Varying a minibinder against the lipoprotein LolB

The target is the outer-membrane lipoprotein LolB from Erwinia tasmaniensis: CGLHTQPQNPGQSPTSLQWHQHQQAVEKITHYQTRGAFAWLSERQKVYARFNWQQSAPDRYRLLLTNPLGSTELQLDQQGQVAQIVDNKGKRYVSNDAAQMISQLTGMTIPLSNLRQWMMGLPGEATDYQLDDQYRLREVNFSEEGKRWHVTYLDYHTEQNPQLPANIELQQGDQRIKLKMDSWTIK

The starting design is a 64-residue minibinder: LEGLTKEEWLAVFKERIDHFENFMMQMFDLPDGNFDKVKDDEEGKGLYRLLMSLRKQYQDKANQ

Computed backbone of the complex, before any changes:
């Protein structure tokens, strides 16, 4: 007692059995829905929306974005190799690259495949990450095409097993993306 | 909103306000609805001002 303060707790080891078991449990979830609030923030803009994400297979999912007043802004449907976006004017866009299509339509470049993993509390392609004391992701760092992403896990839903993220923040350059999942429905 | 009676307009607009309030409660962790906590917050102050404007528009319409 009375020793010098120790370094901040580094969290549990990524090599732990409990982390591996958690990853396996999350990876077995093939059918799920989540909804919540989204913010895309930078010096140039602030964009707010609610989202509803429904997935029945890795290549079959729907994202619905609505503005904070409740009106639909766009709907993304992925079916097999094909992605479709319908915007708020009913215009339809089709591509085999959903992330590119989102980037072209909104200006937001996000590694969509990794984001889908990060939202579930999985590291995706990232190998640079830290766990909290409960064997869940706390931070993820990922670089792709000269862009460095930092993901922070601020809160988890604990009412189900496996536990899934409730509040995450992504940062890349001068932009921040906040995702708050108000619920998960898993099968 | 075109072609709506006053009562229909108020109902639709109230629903929009409810959606917006719920968004703010979730985004800023304000489950009690105390939006004054973000009045001077750099991320929330713009949304706070919009909420006040929406509430005023609703009240002005109700008082016509």
């Amino acid at each position: 007692c009375g020793l010098h303060t120790q370094p901040q707790n580094p969290g549990q080891s990524p090599t732990s059995l409990q982390w591996h078991q958690h990853q396996q449990a999350v990876e077995k979830i093939t059918h799920y829905q989540t909804r919540g609030a989204f913010a895309w923030l930078s010096e140039r803009q602030k964009v707010y929306a609610r989202f509803n994400w429904q997935q029945s297979a890795p290549d079959r999912y729907r994202l619905l974005l609505t503005n904070p007043l409740g009106s639909t802004e766009l709907q993304l449907d992925q079916q097999g190799q094909v992605a479709q976006i319908v915007d708020n004017k009913g215009k339809r866009y089709v591509s085999n690259d959903a992330a590119q299509m989102i980037s072209q339509l909104t200006g937001m470049t996000i590694p969509l495949s990794n984001l889908r993993q990060w939202m579930m509390g999985l590291p995706g392609e990232a190998t640079d990450y830290q766990l909290d004391d409960q064997y869940r992701l706390r931070e993820v760092n990922f670089s792709e095409e000269g862009k460095r992403w930092h993901v922070t896990y601020l809160d988890y839903h604990t009412e189900q097993n496996p536990q899934l993220p409730a509040n995450i923040e992504l940062q890349q350059g001068d932009q921040r993306i906040k995702l708050k999942m108000d619920s998960w429905t898993i099968k | 909103l075109e072609g709506l009676t006053k009562e229909e307009w108020l109902a639709v607009f109230k629903e929009r306000i409810d959606h917006f309030e719920n968004f703010m409660m979730q985004m800023f962790d304000l489950p009690d609805g105390n939006f004054d906590k973000v009045k001077d917050d750099e991320e929330g102050k713009g949304l706070y001002r919009l909420l006040m404007s929406l509430r005023k528009q609703y009240q002005d319409k109700a008082n016509q």

The site on LolB is a stretch of beta sheet and a neighboring loop, P68 to G70. The strands present small residues such as A37 and A39, the aromatic Y48, and the basic K46, R50, R176, K178 and K180. All structures and binding outcomes here are computed predictions, with no experimental measurement behind them. Each variant mutates the binder and is compared with the baseline, the best design so far.

The first variant is M27E. In the binder's first helix, M27 lies against LolB's A37, F38, A39 and K178. With glutamate, the design is expected to be a far weaker binder. It can no longer be placed reliably on the target, probably because burying a charge on this largely nonpolar patch is costly.

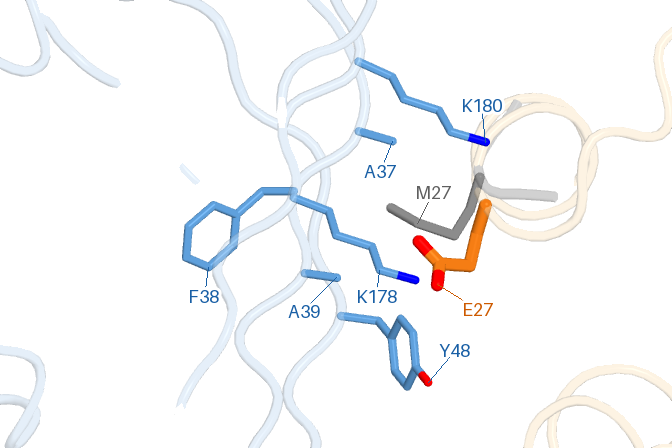
M27E near LolB's A37, F38 and A39, with the old side chain gray, the new one orange and target residues blue. Dashes in these pictures mark polar contacts in a single prediction; a bond that most other predictions lack is treated as absent in the text.

E43V changes a binder loop residue that touches LolB's L41, makes a backbone hydrogen bond to Y48 and forms salt bridges with R176 and K178. A far weaker binder is expected. Valine merely rests against K178, which suggests that the lost polar interactions matter.

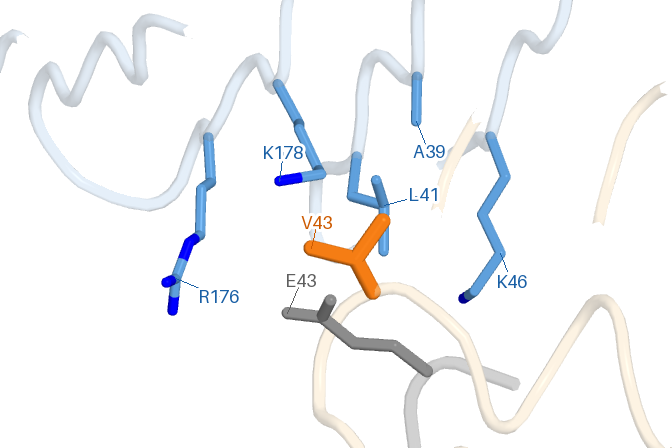
E43V beside the target's L41, R176 and K178.

E43I replaces the same salt-bridging glutamate with isoleucine. This variant is expected to be a weaker binder. Like valine, isoleucine contacts only LolB's K178, and a hydrocarbon side chain presumably cannot make up for the missing charge pairing.

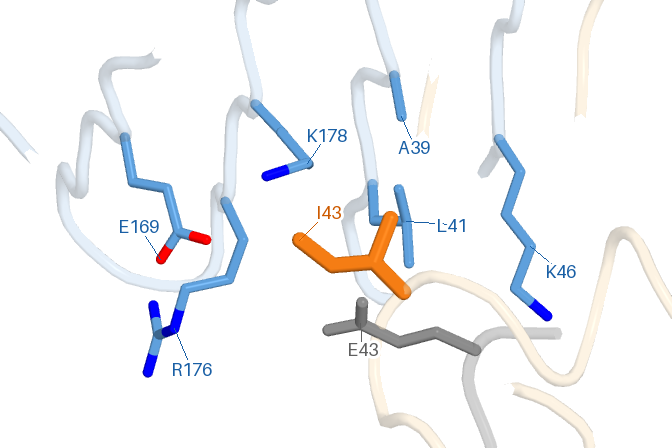
E43I with LolB's L41, K46, R176 and K178.

L47W enlarges a residue in the binder's second helix that leans on the target's Y48. The prediction is a much weaker binder. Tryptophan keeps Y48 and reaches LolB's P68, but the binder's Q26 and E42 lose backbone hydrogen bonds while other contacts form. The bulky ring may shift the fit unfavorably.

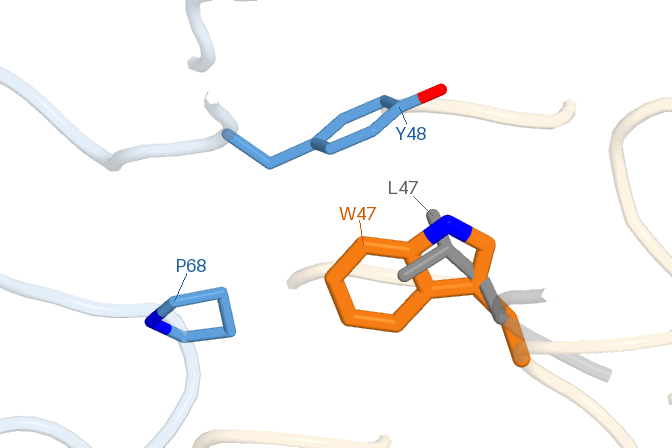
L47W next to the target's Y48 and P68.

R16L alters a first-helix residue lying against L69 in LolB's loop. It is expected to make a far weaker binder. Leucine still meets L69, although the binder's H19 loses touch with the target's G70. The contacts do not explain so large a drop; arginine's charge or polarity may matter.

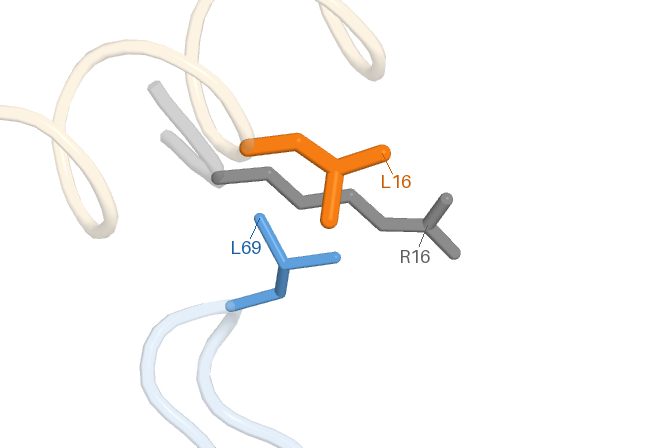
R16L alongside LolB's L69.

H19N/M27Y changes both the histidine that touches LolB's L69 and G70 and the methionine over its A37 to A39 strand. Together they are expected to give a stronger binder, which becomes the baseline. N19 adds a hydrogen bond to the backbone of L69, while Y27 trades the target's F38 for Y48. Either could help, and this variant cannot separate them.

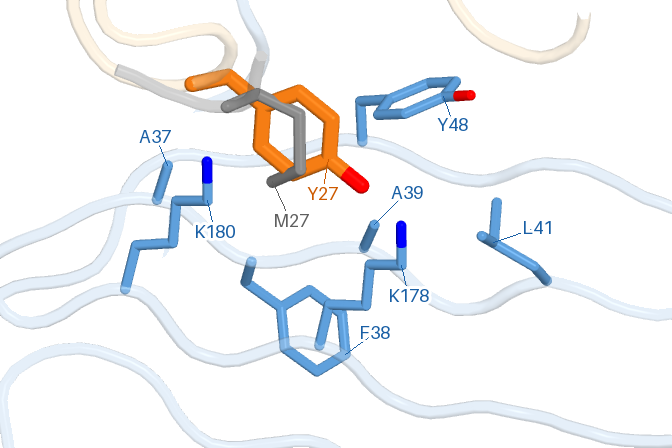
M27Y among the target's A37, A39, Y48 and K178.

Y27M/E43D restores methionine and shortens the loop glutamate, replacing residues that both contact LolB's Y48 and K178. Predicted binding is about the same, so the baseline stays. M27 regains the target's F38, and D43 forms salt bridges with K46, R176 and K178. Aspartate seems workable here, though the mutations could be offsetting each other.

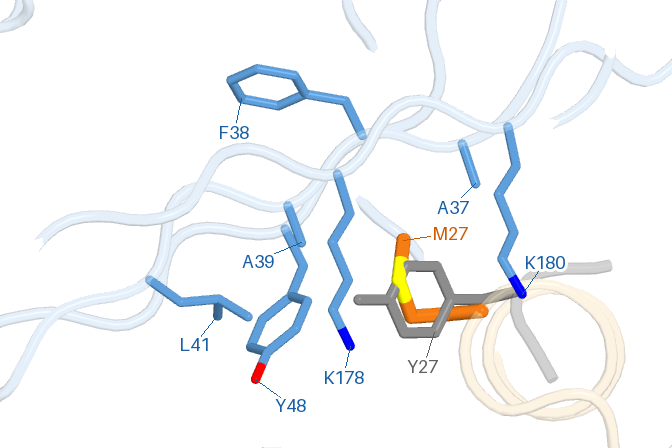
Y27M with LolB's F38, Y48 and K178.

F23Y adds a hydroxyl to the binder ring nestled among LolB's A37, Y48, A49 and P68. The result is expected to be a weaker binder. Tyrosine keeps those neighbors, touches R50 and hydrogen bonds to the backbone of F38, but the binder's Y27 loses contact with A37. The two tyrosines may compete for room.

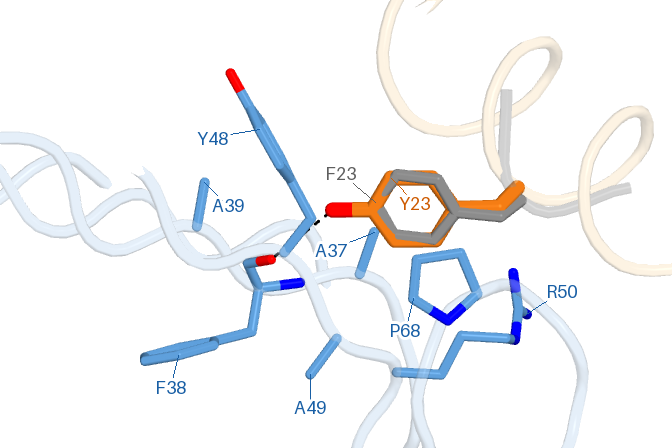
F23Y amid the target's A37, F38, Y48 and P68.

F20L trims a side chain that sits against LolB's P68 and L69. A slightly stronger binder is expected, and the mutation joins H19N/M27Y in the baseline. Leucine keeps the L69 contact and the backbone hydrogen bond with P68, but otherwise lets go of that proline. The smaller residue may let the binder settle differently, as its Y27 now lies against the target's K180 and its E43 against L41.

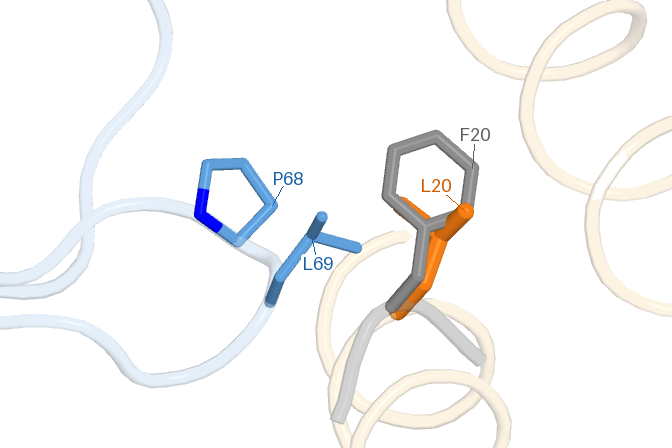
F20L beside LolB's P68 and L69.

F23Y comes up again, now alongside L20, where the phenylalanine touches the target's A37, Y48, A49, R50 and P68. It is expected to bind about as well as the baseline and is not kept. The hydrogen bond to LolB's F38 forms again, and the binder's Y27 holds on to A37 but no longer rests on K180. The bond may only repay the cost of taking the hydroxyl out of water.

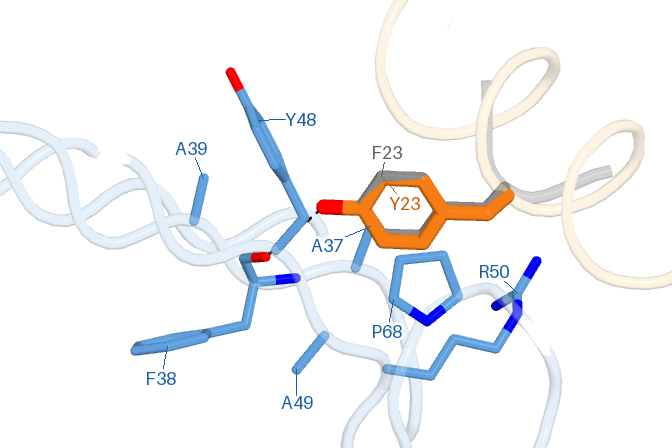
F23Y with the target's F38, Y48, R50 and P68.

R16K swaps the arginine next to LolB's L69 for another basic residue. Expected binding is essentially unchanged, and R16 stays. Lysine only grazes the target's L69 and S71. Since leucine keeps its L69 contact yet fares badly on the starting design, charge or polarity seems to count for more than close packing here.

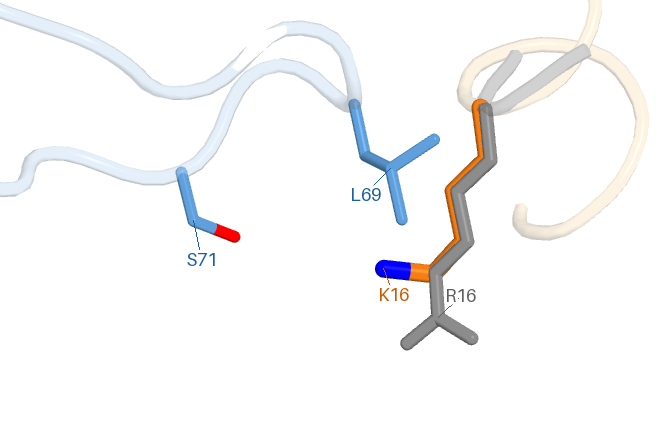
R16K near LolB's L69 and S71.

F23Y/E43D alters the ring beside LolB's Y48 and P68 and the glutamate paired with its K178. This combination is expected to be a weaker binder. Y23 again bonds to the target's F38, while D43 pairs with K46 and R176 but misses K178. Because F23Y alone is neutral on this baseline, aspartate's shorter reach is the likely cause, at least in the presence of Y23.

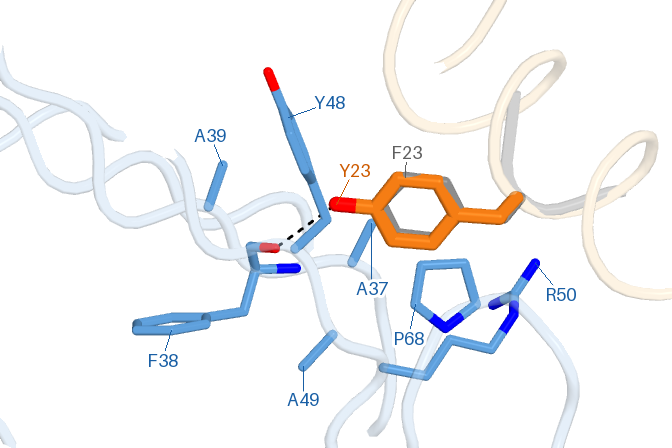
F23Y surrounded by the target's A37, F38, Y48 and P68.

Y27M, on its own, replaces the tyrosine that contacts LolB's A37, A39, Y48, K178 and K180. The variant is expected to be a stronger binder and becomes the baseline. Methionine reaches F38 while keeping Y48, and the binder's Q26 gains contacts with A37 and K180. A flexible nonpolar chain probably follows this surface better than a rigid ring. That hints that H19N drove the earlier joint gain, though it is never tested alone.

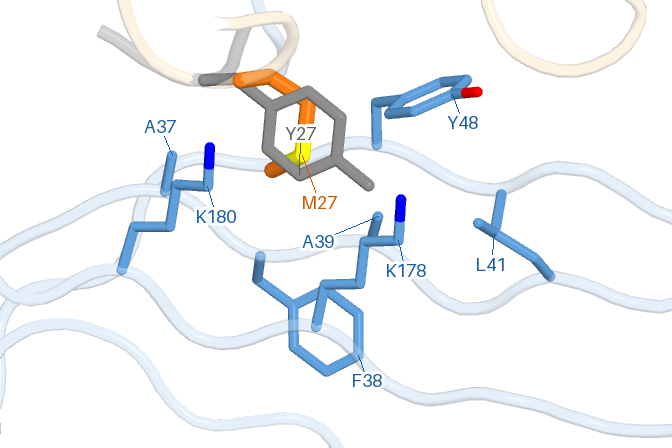
Y27M over LolB's A37, F38, A39 and Y48.

G44A adds a methyl group in the binder's second helix, where glycine just brushes the target's Y48. No real change in binding is expected, and glycine remains. Alanine is similarly marginal to Y48, so the methyl apparently has little to engage.

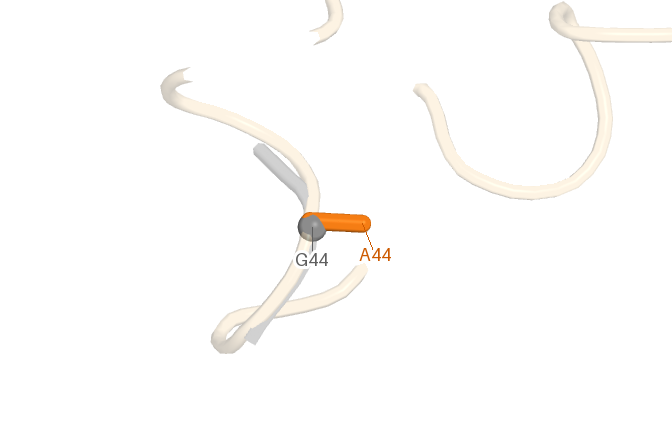
G44A, with no target residue near enough to draw.

Q26S shortens a binder residue that touches LolB's A37 and hydrogen bonds with R50, K180 and D182. The design is expected to be a comparable binder, leaving the baseline in place. Serine retains bonds to K180 and D182. The binder's M27 loses some contacts while its E42 gains a salt bridge with the target's K46, and these shifts may cancel.

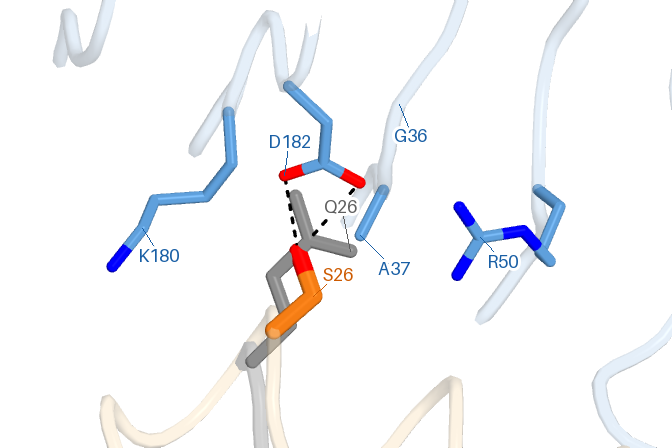
Q26S with LolB's A37, R50, K180 and D182.

E43W puts a large aromatic in place of the glutamate paired with the target's R176 and K178. Here the expectation is a weaker binder. Tryptophan contacts LolB's L41 and K46 and keeps the backbone bond to Y48, but the salt bridges are gone. As with valine and isoleucine, the missing charge is the likely reason.

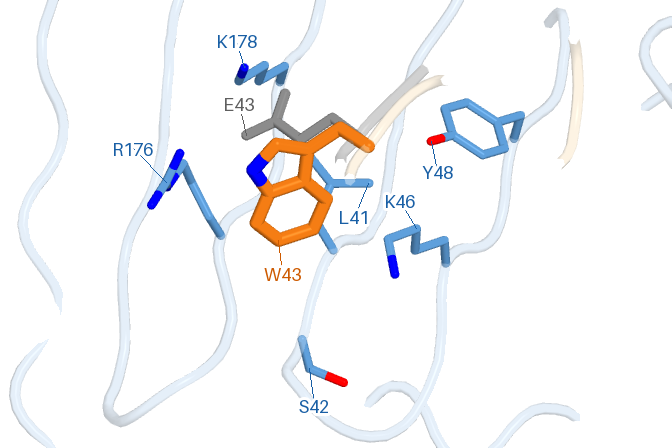
E43W among the target's L41, K46, R176 and K178.

F23Q exchanges the ring that contacts LolB's A37, Y48, A49, R50 and P68 for a polar amide. This is expected to be a far weaker binder. The modelled complex has no dependable arrangement, suggesting that the ring anchors the helix between sheet and loop.

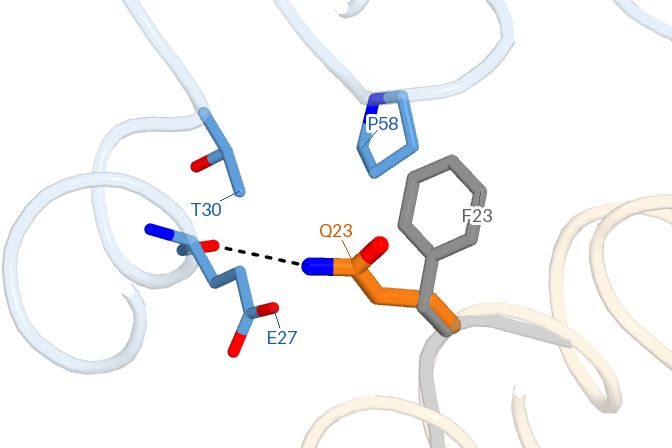
F23Q, with the old binder laid onto the new pose, near the target's E27, T30 and P58.

The best design carries H19N/F20L, has a confidently modelled interface and is expected to be a far stronger binder than the start: LEGLTKEEWLAVFKERIDNLENFMMQMFDLPDGNFDKVKDDEEGKGLYRLLMSLRKQYQDKANQ

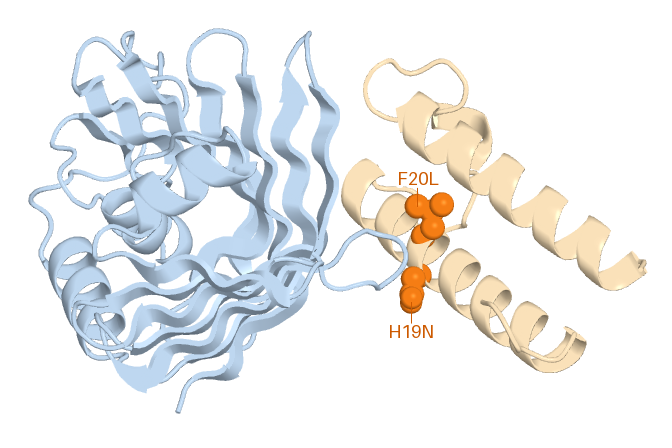
The final complex, with LolB pale blue, the binder pale orange and the side chains that differ from the start as orange spheres.

Against LolB, the predictions favor a nonpolar center on the binder's first helix: phenylalanine at 23 and methionine at 27, covering the target's A37 to A39 strand and Y48. Facing the target's loop, they favor asparagine at 19, which can bond to the L69 backbone, a basic residue at 16 and, slightly, leucine over phenylalanine at 20. Binder position 43 does best with an acid, most consistently glutamate, to pair with LolB's R176 and K178, and leucine suits position 47. There is some freedom at 26 and 44, which tolerate serine and alanine respectively.

The predictions argue against glutamine at 23, glutamate at 27, leucine at 16, hydrophobic residues at 43 and tryptophan at 47. Tyrosine at 23 is neutral at best despite its extra hydrogen bond, so an added contact alone is no reason to expect a stronger binder.